# Redesigning a minibinder against a bacterial sigma factor

The target was a sigma-70 family RNA polymerase sigma factor from Acidimicrobiales, possibly just one domain of it. Sigma factors direct RNA polymerase to promoters.

Target sequence: MPHTSASDRTPTVDVRQPHQAGAHAYHHDGPDRGQLWQTHARDLTQFASLLVGPHDAPDVVSIAFHRVMTVIDSGRAPTNIRGYLMRTVANVATDQRRSARRRQARDLHAVARAADRGESSGPERSALGVDLRRAVADLSVQQRAVIYFTYWEDLDSRQVADLLDIAPATVRRHLARARLHLRRELS

Starting binder, 67 residues: PKTKKEFHDEVSEEYGLTADDKYMLLLVELVAPLVYYEDFFGGDDDEDEGEERLQEVVLETFLEIRR

Backbone model:
């Protein structure tokens, strides 16, 4: 690559880009990192919050975003950058499952202690909050991811399967098992 | 009716939700249709009316939990 910043976008020399005095670096044909963050950070953080809870979500997103930017910087930008980011978040969340599950179990235990004292006859709002956190905490990261893409993103089982790199039958099984579990815990 | 994202964002902004609040709102938004789908969308009827009813229930449920 020529050393001018303007020519990094093309093999032909081009100095039209505003750049520092005289010296030019190569550039990658990838998207602007700042724009990718602005476009995706909210959705990634929301998704990560479902997978690992709101407290760990920022770290999961930061790790995932860095990994994907490293791939893009190597010149191998994926066709579906959003899908790759989301899958990477799920992978990072799976790696942190032990820590996230331990924290969720602790939080759920504290809230569920009130429910165990028979407070299920109290205001529905208190019992539902306890039951809801517990029921979701019991689901695997992949089950939570399937729920998110199916119901929040309105994707069908094949689209979810492609995004998560699993078989469509696996998506359907995760959804069925999650639905059954949630119905049992929340009825 | 509002899209799911529009509804979520409007509630988040109107009530000044923290990250913990937004997490709980999302749980209500995902679980309600998953568990009680037929209560909102089970007939031949207008899907827009089902979504509006779901959003009303979600908001009421979330506010009760948040308190």
């Amino acid at each position: 690559m020529p050393h001018t910043s303007a020519s990094d976008r093309t093999p032909t020399v081009d100095v039209r880009q505003p750049h520092q005095a005289g010296a030019h670096a190569y550039h990658h044909d990838g998207p602007d990192r700042g724009q990718l963050w602005q476009t995706h950070a909210r959705d990634l953080t929301q998704f990560a919050s479902l997978l690992v809870g709101p407290h760990d979500a920022p770290d999961v997103v930061s790790i995932a975003f860095h990994r994907v930017m490293t791939v893009i910087d190597s010149g191998r930008a994926p066709t579906n950058i959003r899908g790759y980011l989301m899958r990477t978040v799920a992978n990072v969340a799976t790696d942190q499952r032990r820590s996230a599950r331990r924290r969720q179990a602790r939080d759920l235990h504290a809230v569920a202690r009130a429910a165990d004292r028979g407070e299920s006859s109290g205001p529905e709002r208190s019992a539902l909050g306890v039951d809801l956190r517990r029921a979701v905490a019991d689901l695997s990261v992949q089950q939570r991811a399937v729920i998110y893409f199916t119901y929040w993103e309105d994707l069908d089982s094949r689209q979810v399967a492609d995004l998560l790199d699993i078989a469509p039958a696996t998506v359907r099984r995760h959804l069925a098992r999650a639905r059954l579990h949630l119905r049992r815990e929340l009825s | 009716p509002k899209t799911k994202k529009e509804f979520h964002d409007e509630v988040s902004e109107e009530y000044g939700l923290t990250a913990d609040d937004k997490y709980m709102l999302l749980l209500v938004e995902l679980v309600a249709p998953l568990v009680y789908y037929e209560d909102f969308f089970g007939g031949d009827d207008d899907e827009d009316e089902g979504e509006e009813r779901l959003q009303e229930v979600v908001l009421e449920t979330f506010l009760e939990i948040r308190r």

The target's mostly helical site combined aliphatic residues (Leu50, Leu132, Val136, Ile147, Leu182) with aromatic ones (Tyr148, Tyr151, Trp152) and several arginines. The binder met it mainly with its first two helices. Every structure and binding effect described here was computed rather than measured. Each variant was built on and compared with the incumbent, the best design up to that point.

## Leucine 27 to phenylalanine, glutamate 29 to aspartate, glutamate 64 to arginine

In the binder's second helix, Leu27 lay against the target's Leu132, Arg133 and Val136, and Glu29 against its Trp152. Glu64, in the third helix, had no lasting contact.

The variant ranked far worse. Phe27 traded the target's Arg133 for Leu50, and the shorter Asp29 hardly reached Trp152. A bulky ring and reduced tryptophan coverage may both have hurt.

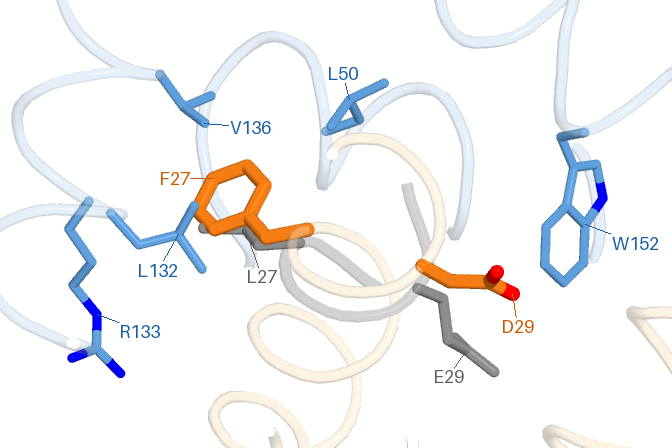
Leucine 27 to phenylalanine and glutamate 29 to aspartate near the target's Leu50, Leu132, Val136 and Trp152, with old side chains gray, new ones orange and target residues blue. Here and below, any dashes link polar atoms that lie close in one sampled model; the discussion ignores those that don't recur across predictions.

## Lysine 4 to methionine, aspartate 20 to isoleucine, leucine 26 to isoleucine, leucine 34 to phenylalanine

The binder's Lys4, in the first helix, formed a salt bridge with the target's Asp154, and Asp20 hydrogen-bonded to its His55. Leu26 touched the target's Gln46 and Trp152, and Leu34 its Ile147, Tyr151, Arg179 and Leu182.

By the model, this variant was far less likely to bind, and no reliable pose emerged. Removing two polar links while reshaping two packed leucines may have been too disruptive.

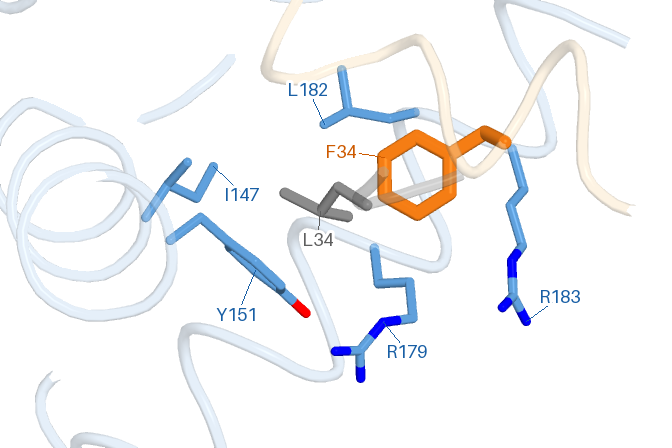
Leucine 34 to phenylalanine, overlaid on the incumbent's pose, beside the target's Ile147, Tyr151, Arg179 and Leu182.

## Histidine 8 to phenylalanine, aspartate 9 to serine, alanine 19 to leucine, leucine 26 to lysine

The binder's His8 and Leu26 both leaned on the target's Trp152. Asp9 paired with the target's Arg42, and Ala19 grazed its Pro54.

Predicted binding was far worse. Leu19 settled against the proline, but Phe8 and Ser9 held no partner, and Lys26 kept only the tryptophan. The first helix had probably lost some of its hold.

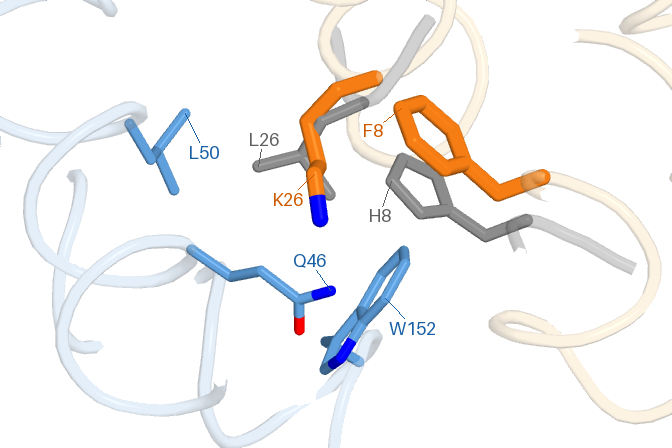
Leucine 26 to lysine and histidine 8 to phenylalanine near the target's Gln46, Leu50 and Trp152.

## Lysine 4 to glutamine, leucine 30 to alanine, glutamate 64 to arginine, arginine 67 to glutamine

The binder's Leu30 spanned the target's Leu50, Ile147 and Trp152, while Lys4 bonded to its Asp154 and Tyr151 backbone. Glu64 and Arg67 had no regular partners.

This combination ranked worse. Gln4 lost both polar links, and Ala30 reached only the target's Leu50. A methyl group presumably left that hydrophobic space underfilled.

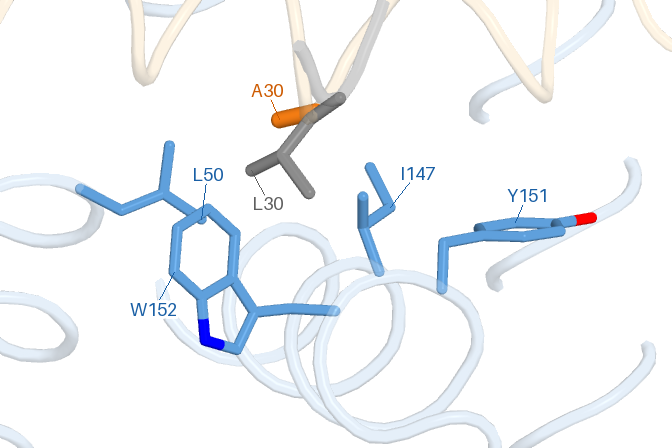
Leucine 30 to alanine among the target's Leu50, Ile147, Tyr151 and Trp152.

## Lysine 4 to proline, glutamate 29 to tyrosine, proline 33 to alanine

The binder's Lys4 and Glu29 both touched the target's Trp152, with the lysine also making its polar links. Pro33 sat within the second helix, without a partner.

The variant was predicted to bind better and became the incumbent, carrying all three changes forward. Pro4 and Tyr29 rested on the target's Trp152, while Ala33 and the unchanged Tyr37 now met its Tyr151. Proline suits a helix's start but disrupts its interior, so helix shape may have improved along with aromatic packing. No change could be credited separately.

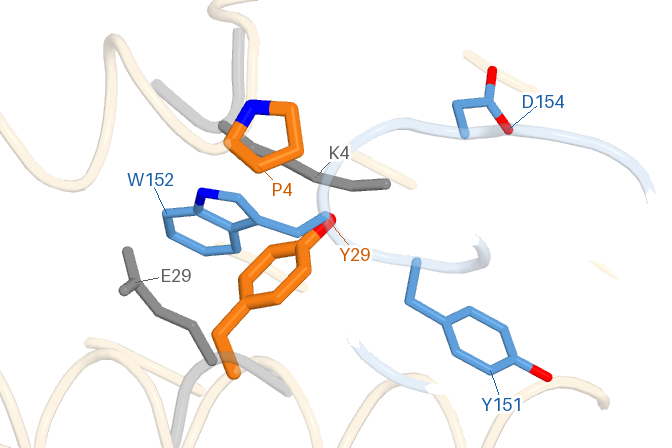
Lysine 4 to proline and glutamate 29 to tyrosine near the target's Tyr151, Trp152 and Asp154.

## Lysine 5 to arginine, leucine 30 to lysine, leucine 34 to alanine

The binder's Lys5 formed salt bridges with the target's Asp43 and Glu153. Leu30 and Leu34 both packed against its Ile147 and Tyr151.

The model judged binding far less likely. Arg5 approached the target's like-charged Arg42, Lys30 brought charge among nonpolar residues, and Ala34 lost most of the leucine's packing. Each was a plausible liability.

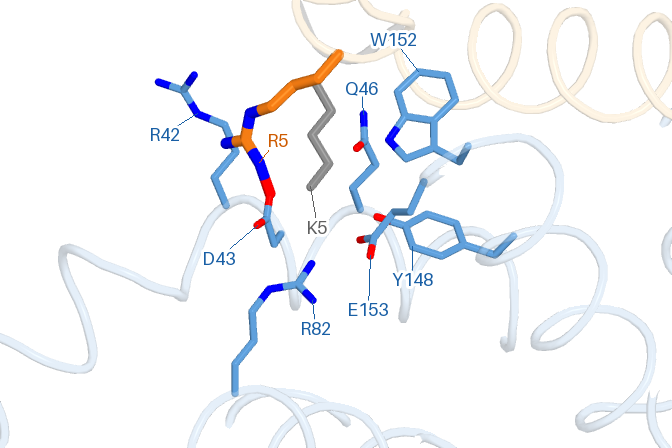
Lysine 5 to arginine near the target's Arg42, Asp43, Trp152 and Glu153.

## Aspartate 20 to glutamate, leucine 26 to lysine, leucine 34 to asparagine, tyrosine 37 to asparagine

The binder's Asp20 bonded to the target's His55, Leu26 lay on its Trp152, and Leu34 and Tyr37 shared its Tyr151.

The result ranked far worse, with no dependable placement. Polar replacements probably stripped too much hydrophobic surface from the second helix.

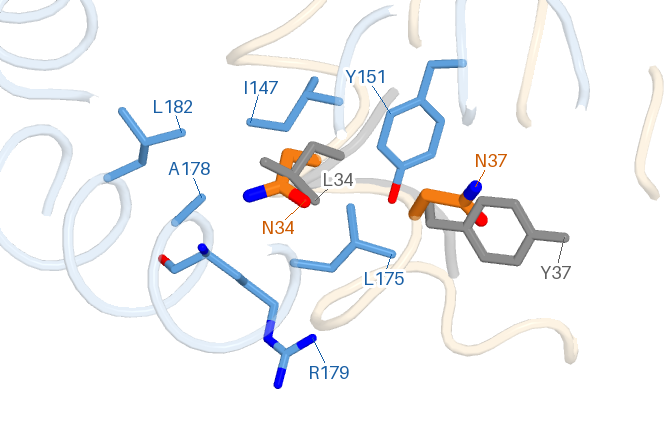
Leucine 34 to asparagine and tyrosine 37 to asparagine near the target's Ile147, Tyr151 and Arg179.

## Leucine 26 to valine, tyrosine 29 to arginine, leucine 34 to tyrosine, tyrosine 37 to leucine

The binder's Leu26 and Tyr29 covered the target's Trp152, as Leu34 and Tyr37 did its Tyr151.

This variant was predicted to bind far worse and could not be placed with confidence. Three replacements were still largely hydrophobic, suggesting that shape mattered too.

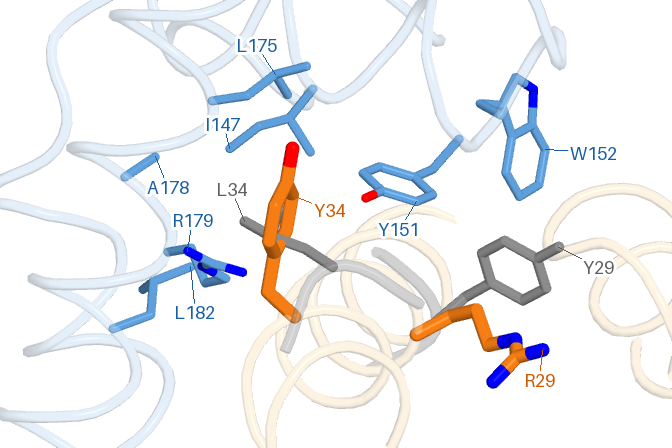
Leucine 34 to tyrosine and tyrosine 29 to arginine near the target's Ile147, Tyr151, Trp152 and Arg179.

## Proline 4 to lysine, aspartate 20 to alanine, leucine 26 to arginine, glutamate 64 to glutamine

The binder's Pro4 and Leu26 touched the target's Trp152, Asp20 bonded to its His55, and Glu64 brushed its Ser126.

Binding became less likely, by the model. Lys4 recovered its salt bridge, but Ala20 lost the hydrogen bond and Lys5 parted from the target's Asp43. Arg26 kept leucine's partners, though its charge may have suited them poorly.

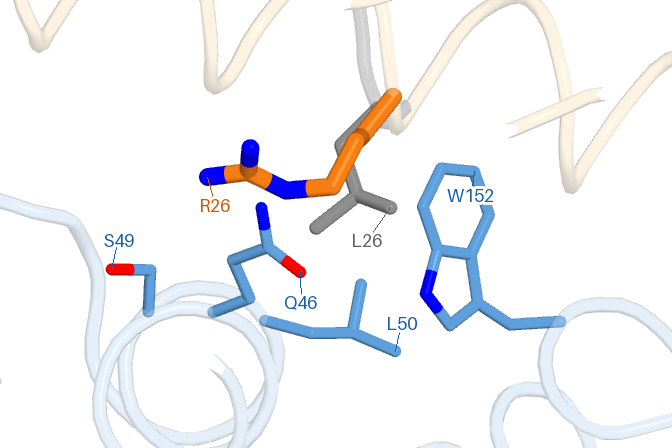
Leucine 26 to arginine near the target's Gln46, Leu50 and Trp152.

## Proline 4 to lysine, aspartate 9 to asparagine, serine 12 to alanine, isoleucine 65 to leucine

The binder's Pro4 met the target's Trp152, Asp9 paired with its Arg42, and Ile65 rested on its Ser126, Leu128 and Gly129. Ser12 had no partner.

The ranking was essentially unchanged, and the incumbent stayed. Lys4 regained the target's Asp154, Asn9 gave up its salt bridge, and Leu65 kept only the target's Leu128. Either these contacts mattered little or the effects canceled.

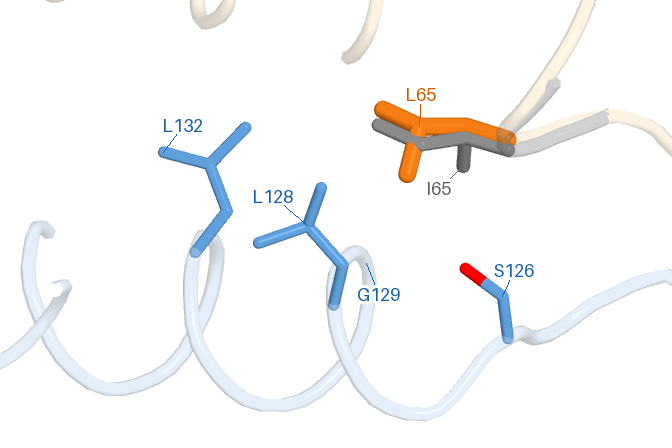
Isoleucine 65 to leucine beside the target's Ser126, Leu128 and Gly129.

## Histidine 8 to serine, tyrosine 23 to asparagine, leucine 27 to isoleucine

The binder's His8 touched the target's Trp152, Tyr23 lay over its Ser49, Gly53 and Pro54, and Leu27 met its Arg133 and Val136.

Predicted binding was about the same, so the changes were not kept. Ser8 still touched the tryptophan, Asn23 hydrogen-bonded to the target's Ser49, and Ile27 shifted to its Leu132. Hydrogen bonds may have compensated for the lost ring.

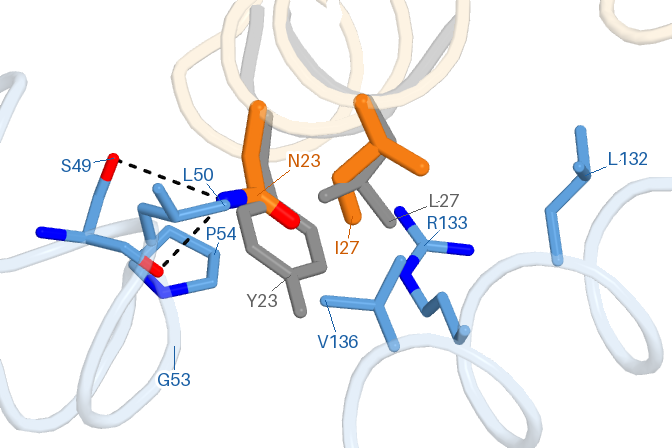
Tyrosine 23 to asparagine and leucine 27 to isoleucine near the target's Ser49, Pro54, Leu132 and Arg133.

## Aspartate 20 to methionine, leucine 26 to isoleucine, tyrosine 29 to methionine

The binder's Asp20 bonded to the target's His55, while Leu26 and Tyr29 packed on its Trp152.

The variant ranked worse. Met20 exchanged the hydrogen bond for contact with the target's Pro54 and Glu124, and Lys5 lost its bridge to the target's Glu153. Ile26 and Met29 retained their partners, so contacts alone did not reveal whether they fitted less well.

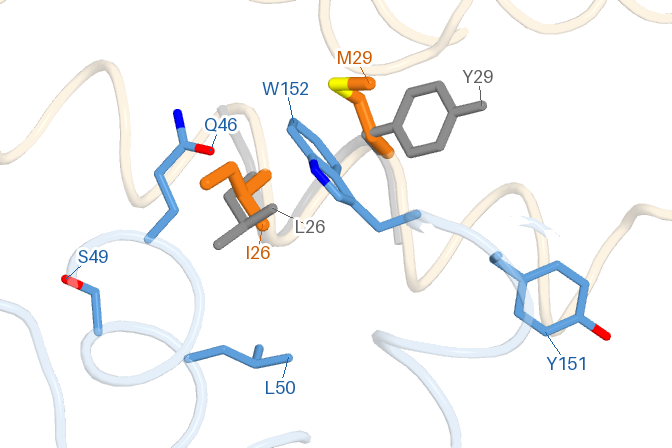
Leucine 26 to isoleucine and tyrosine 29 to methionine near the target's Gln46, Tyr151 and Trp152.

## Alanine 19 to isoleucine, leucine 27 to glutamate, arginine 67 to methionine

The binder's Leu27 lay against the target's Arg133 and Val136. Ala19 and Arg67 only skimmed its Pro54 and Arg125, respectively.

The model predicted worse binding. All three new residues made only glancing contact, and Glu27 formed no salt bridge with the target's Arg133. A carboxylate probably suited this largely nonpolar patch poorly.

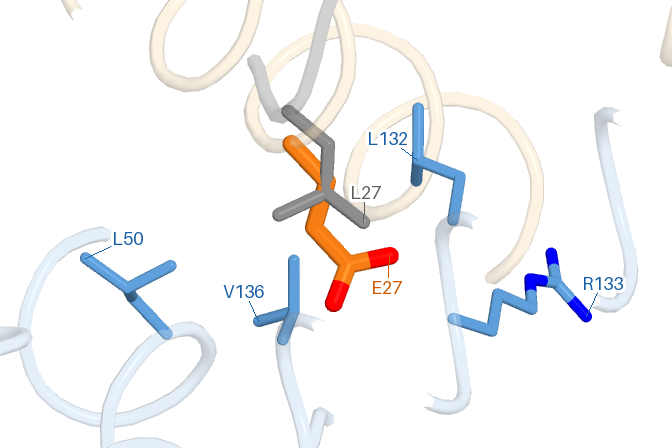
Leucine 27 to glutamate near the target's Leu50, Leu132, Arg133 and Val136.

## Leucine 27 to lysine, leucine 30 to histidine, leucine 34 to isoleucine, tyrosine 37 to lysine

These binder residues formed a stripe along the second helix, running from the target's Val136 past its Ile147 to its Tyr151.

The variant ranked far worse and had no trustworthy pose. Two charges and a polar ring likely broke up the hydrophobic face.

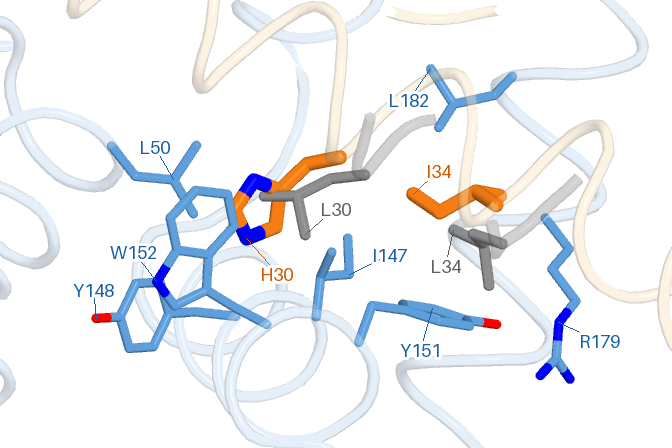
Leucine 34 to isoleucine and leucine 30 to histidine among the target's Leu50, Ile147, Tyr151 and Trp152.

## Lysine 5 to glutamine, tyrosine 23 to asparagine, leucine 27 to isoleucine, aspartate 45 to valine

The binder's Lys5 paired with the target's Asp43 and Glu153 but sat near its positive Arg82. Tyr23 covered the target's Ser49 and Pro54, and Leu27 its Arg133 and Val136. The binder's Asp45, in a loop, had no partner.

By the model, the variant was more likely to bind, and all four changes passed into the new incumbent. Gln5 hydrogen-bonded to the target's Gln46 and Trp152, and Asn23 to its Ser49 and Arg133. Ile27 touched only lightly, and Val45 stayed free. The changes at 23 and 27 had brought no gain alongside Ser8, which pointed toward Gln5 without isolating it. A neutral amide may suit surroundings of mixed charge.

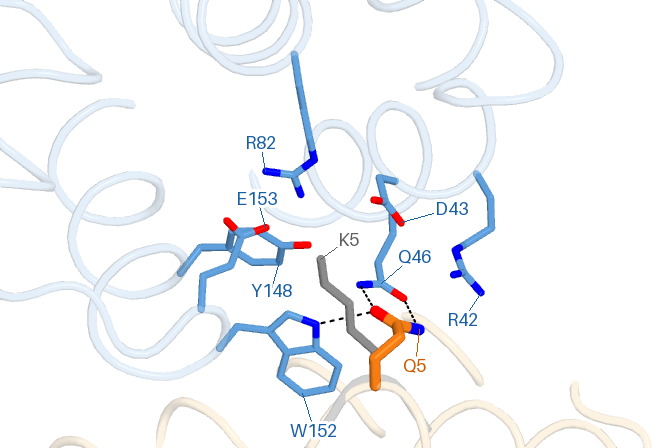
Lysine 5 to glutamine near the target's Arg42, Gln46, Arg82 and Trp152.

## Glutamine 5 to methionine, aspartate 21 to methionine, leucine 26 to arginine, valine 35 to threonine

The binder's Gln5 bonded to the target's Gln46 and Trp152, Leu26 lay on its Tyr148 and Trp152, and Val35 on its Leu182 and Arg183. Asp21 had no partner.

Predicted binding turned far worse. Thr35 preserved valine's contacts, but Met5 lost the hydrogen bonds, Arg26 set a charge against aromatic rings, and Asn23 lost its bond to the target's Arg133. Both polar and nonpolar fit probably suffered.

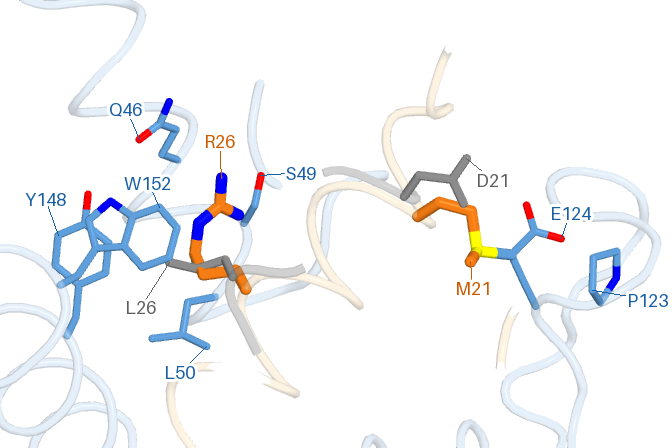
Leucine 26 to arginine and aspartate 21 to methionine, with the target's Gln46, Glu124, Tyr148 and Trp152.

## Methionine 24 to asparagine, alanine 33 to glycine, leucine 34 to tyrosine

The binder's Met24 rested on the target's Gly129 and Arg133. Ala33 and Leu34 met its Tyr151, the leucine also reaching Ile147, Ala178 and Arg179.

This variant ranked worse, although Tyr34 added packing and hydrogen bonds, reaching the target's Leu175. Asn24 and Gly33 nearly lost contact. Those losses, together with glycine's tendency to loosen helices, may have outweighed any gain.

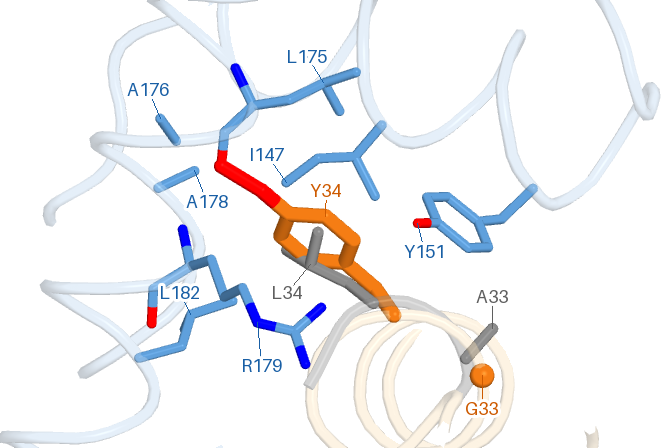
Leucine 34 to tyrosine and alanine 33 to glycine near the target's Tyr151, Leu175, Arg179 and Leu182.

## Asparagine 23 to tyrosine, methionine 24 to leucine, isoleucine 27 to leucine, tyrosine 29 to glutamine

The binder's Asn23 bonded to the target's Ser49 and Arg133, Met24 packed on its Gly129 and Arg133, Ile27 brushed its Leu132 and neighbors, and Tyr29 lay on its Trp152.

Worse binding was predicted. Leu27 made firmer contact, but Tyr23 lacked the hydrogen bonds and Leu24 hardly reached the target. Gln29 kept the tryptophan contact, though without a ring. Since Tyr23 and Leu27 had served in earlier incumbents, the other two changes were also reasonable suspects.

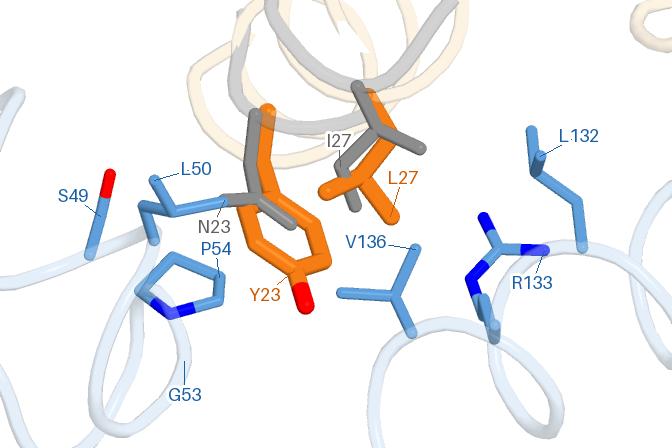
Asparagine 23 to tyrosine and isoleucine 27 to leucine near the target's Ser49, Pro54, Leu132 and Arg133.

## The final design

The best design overall carried Pro4, Gln5, Asn23, Ile27, Tyr29, Ala33 and Val45. It ranked far better than the start, with a confidently predicted interface.

Final sequence: PKTPQEFHDEVSEEYGLTADDKNMLLIVYLVAALVYYEDFFGGDVDEDEGEERLQEVVLETFLEIRR

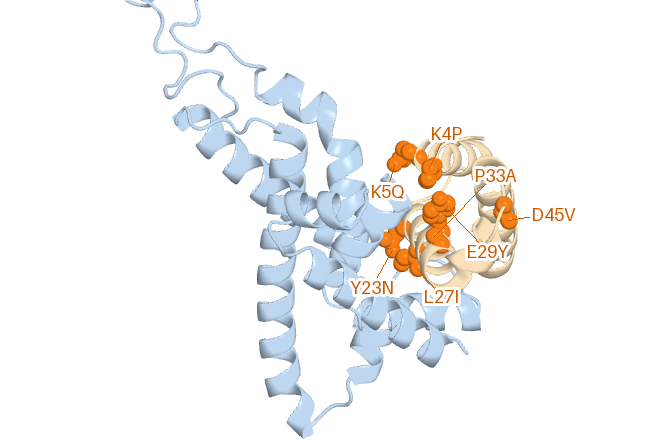
The final complex, with the target pale blue, the binder pale orange and side chains that differ from the start as orange spheres.

## What the target wanted from a binder

The predictions favored a hydrophobic face on the binder's second helix. Leu26 covered the target's Tyr148 and Trp152, Leu30 spanned its Leu50, Ile147 and aromatic cluster, and Leu34 lay between its Ile147, Tyr151 and Arg179. Every variant replacing one of these leucines ranked lower, though always with other changes present. The binder's Val31 and Val35 extended the face to the target's Leu182, while Tyr29, Ala33 and Tyr37 covered its Trp152 and Tyr151.

Around this core, the model favored neutral amides at binder positions 5 and 23 for hydrogen bonding, methionine at 24, and leucine or isoleucine at 27. Positions 4 and 65 appeared more tolerant.

The predictions argued against charge at binder positions 26, 27 and 30, against shrinking or reshaping the core leucines, and probably against proline or glycine at 33. Extra contacts alone did not ensure better predicted binding.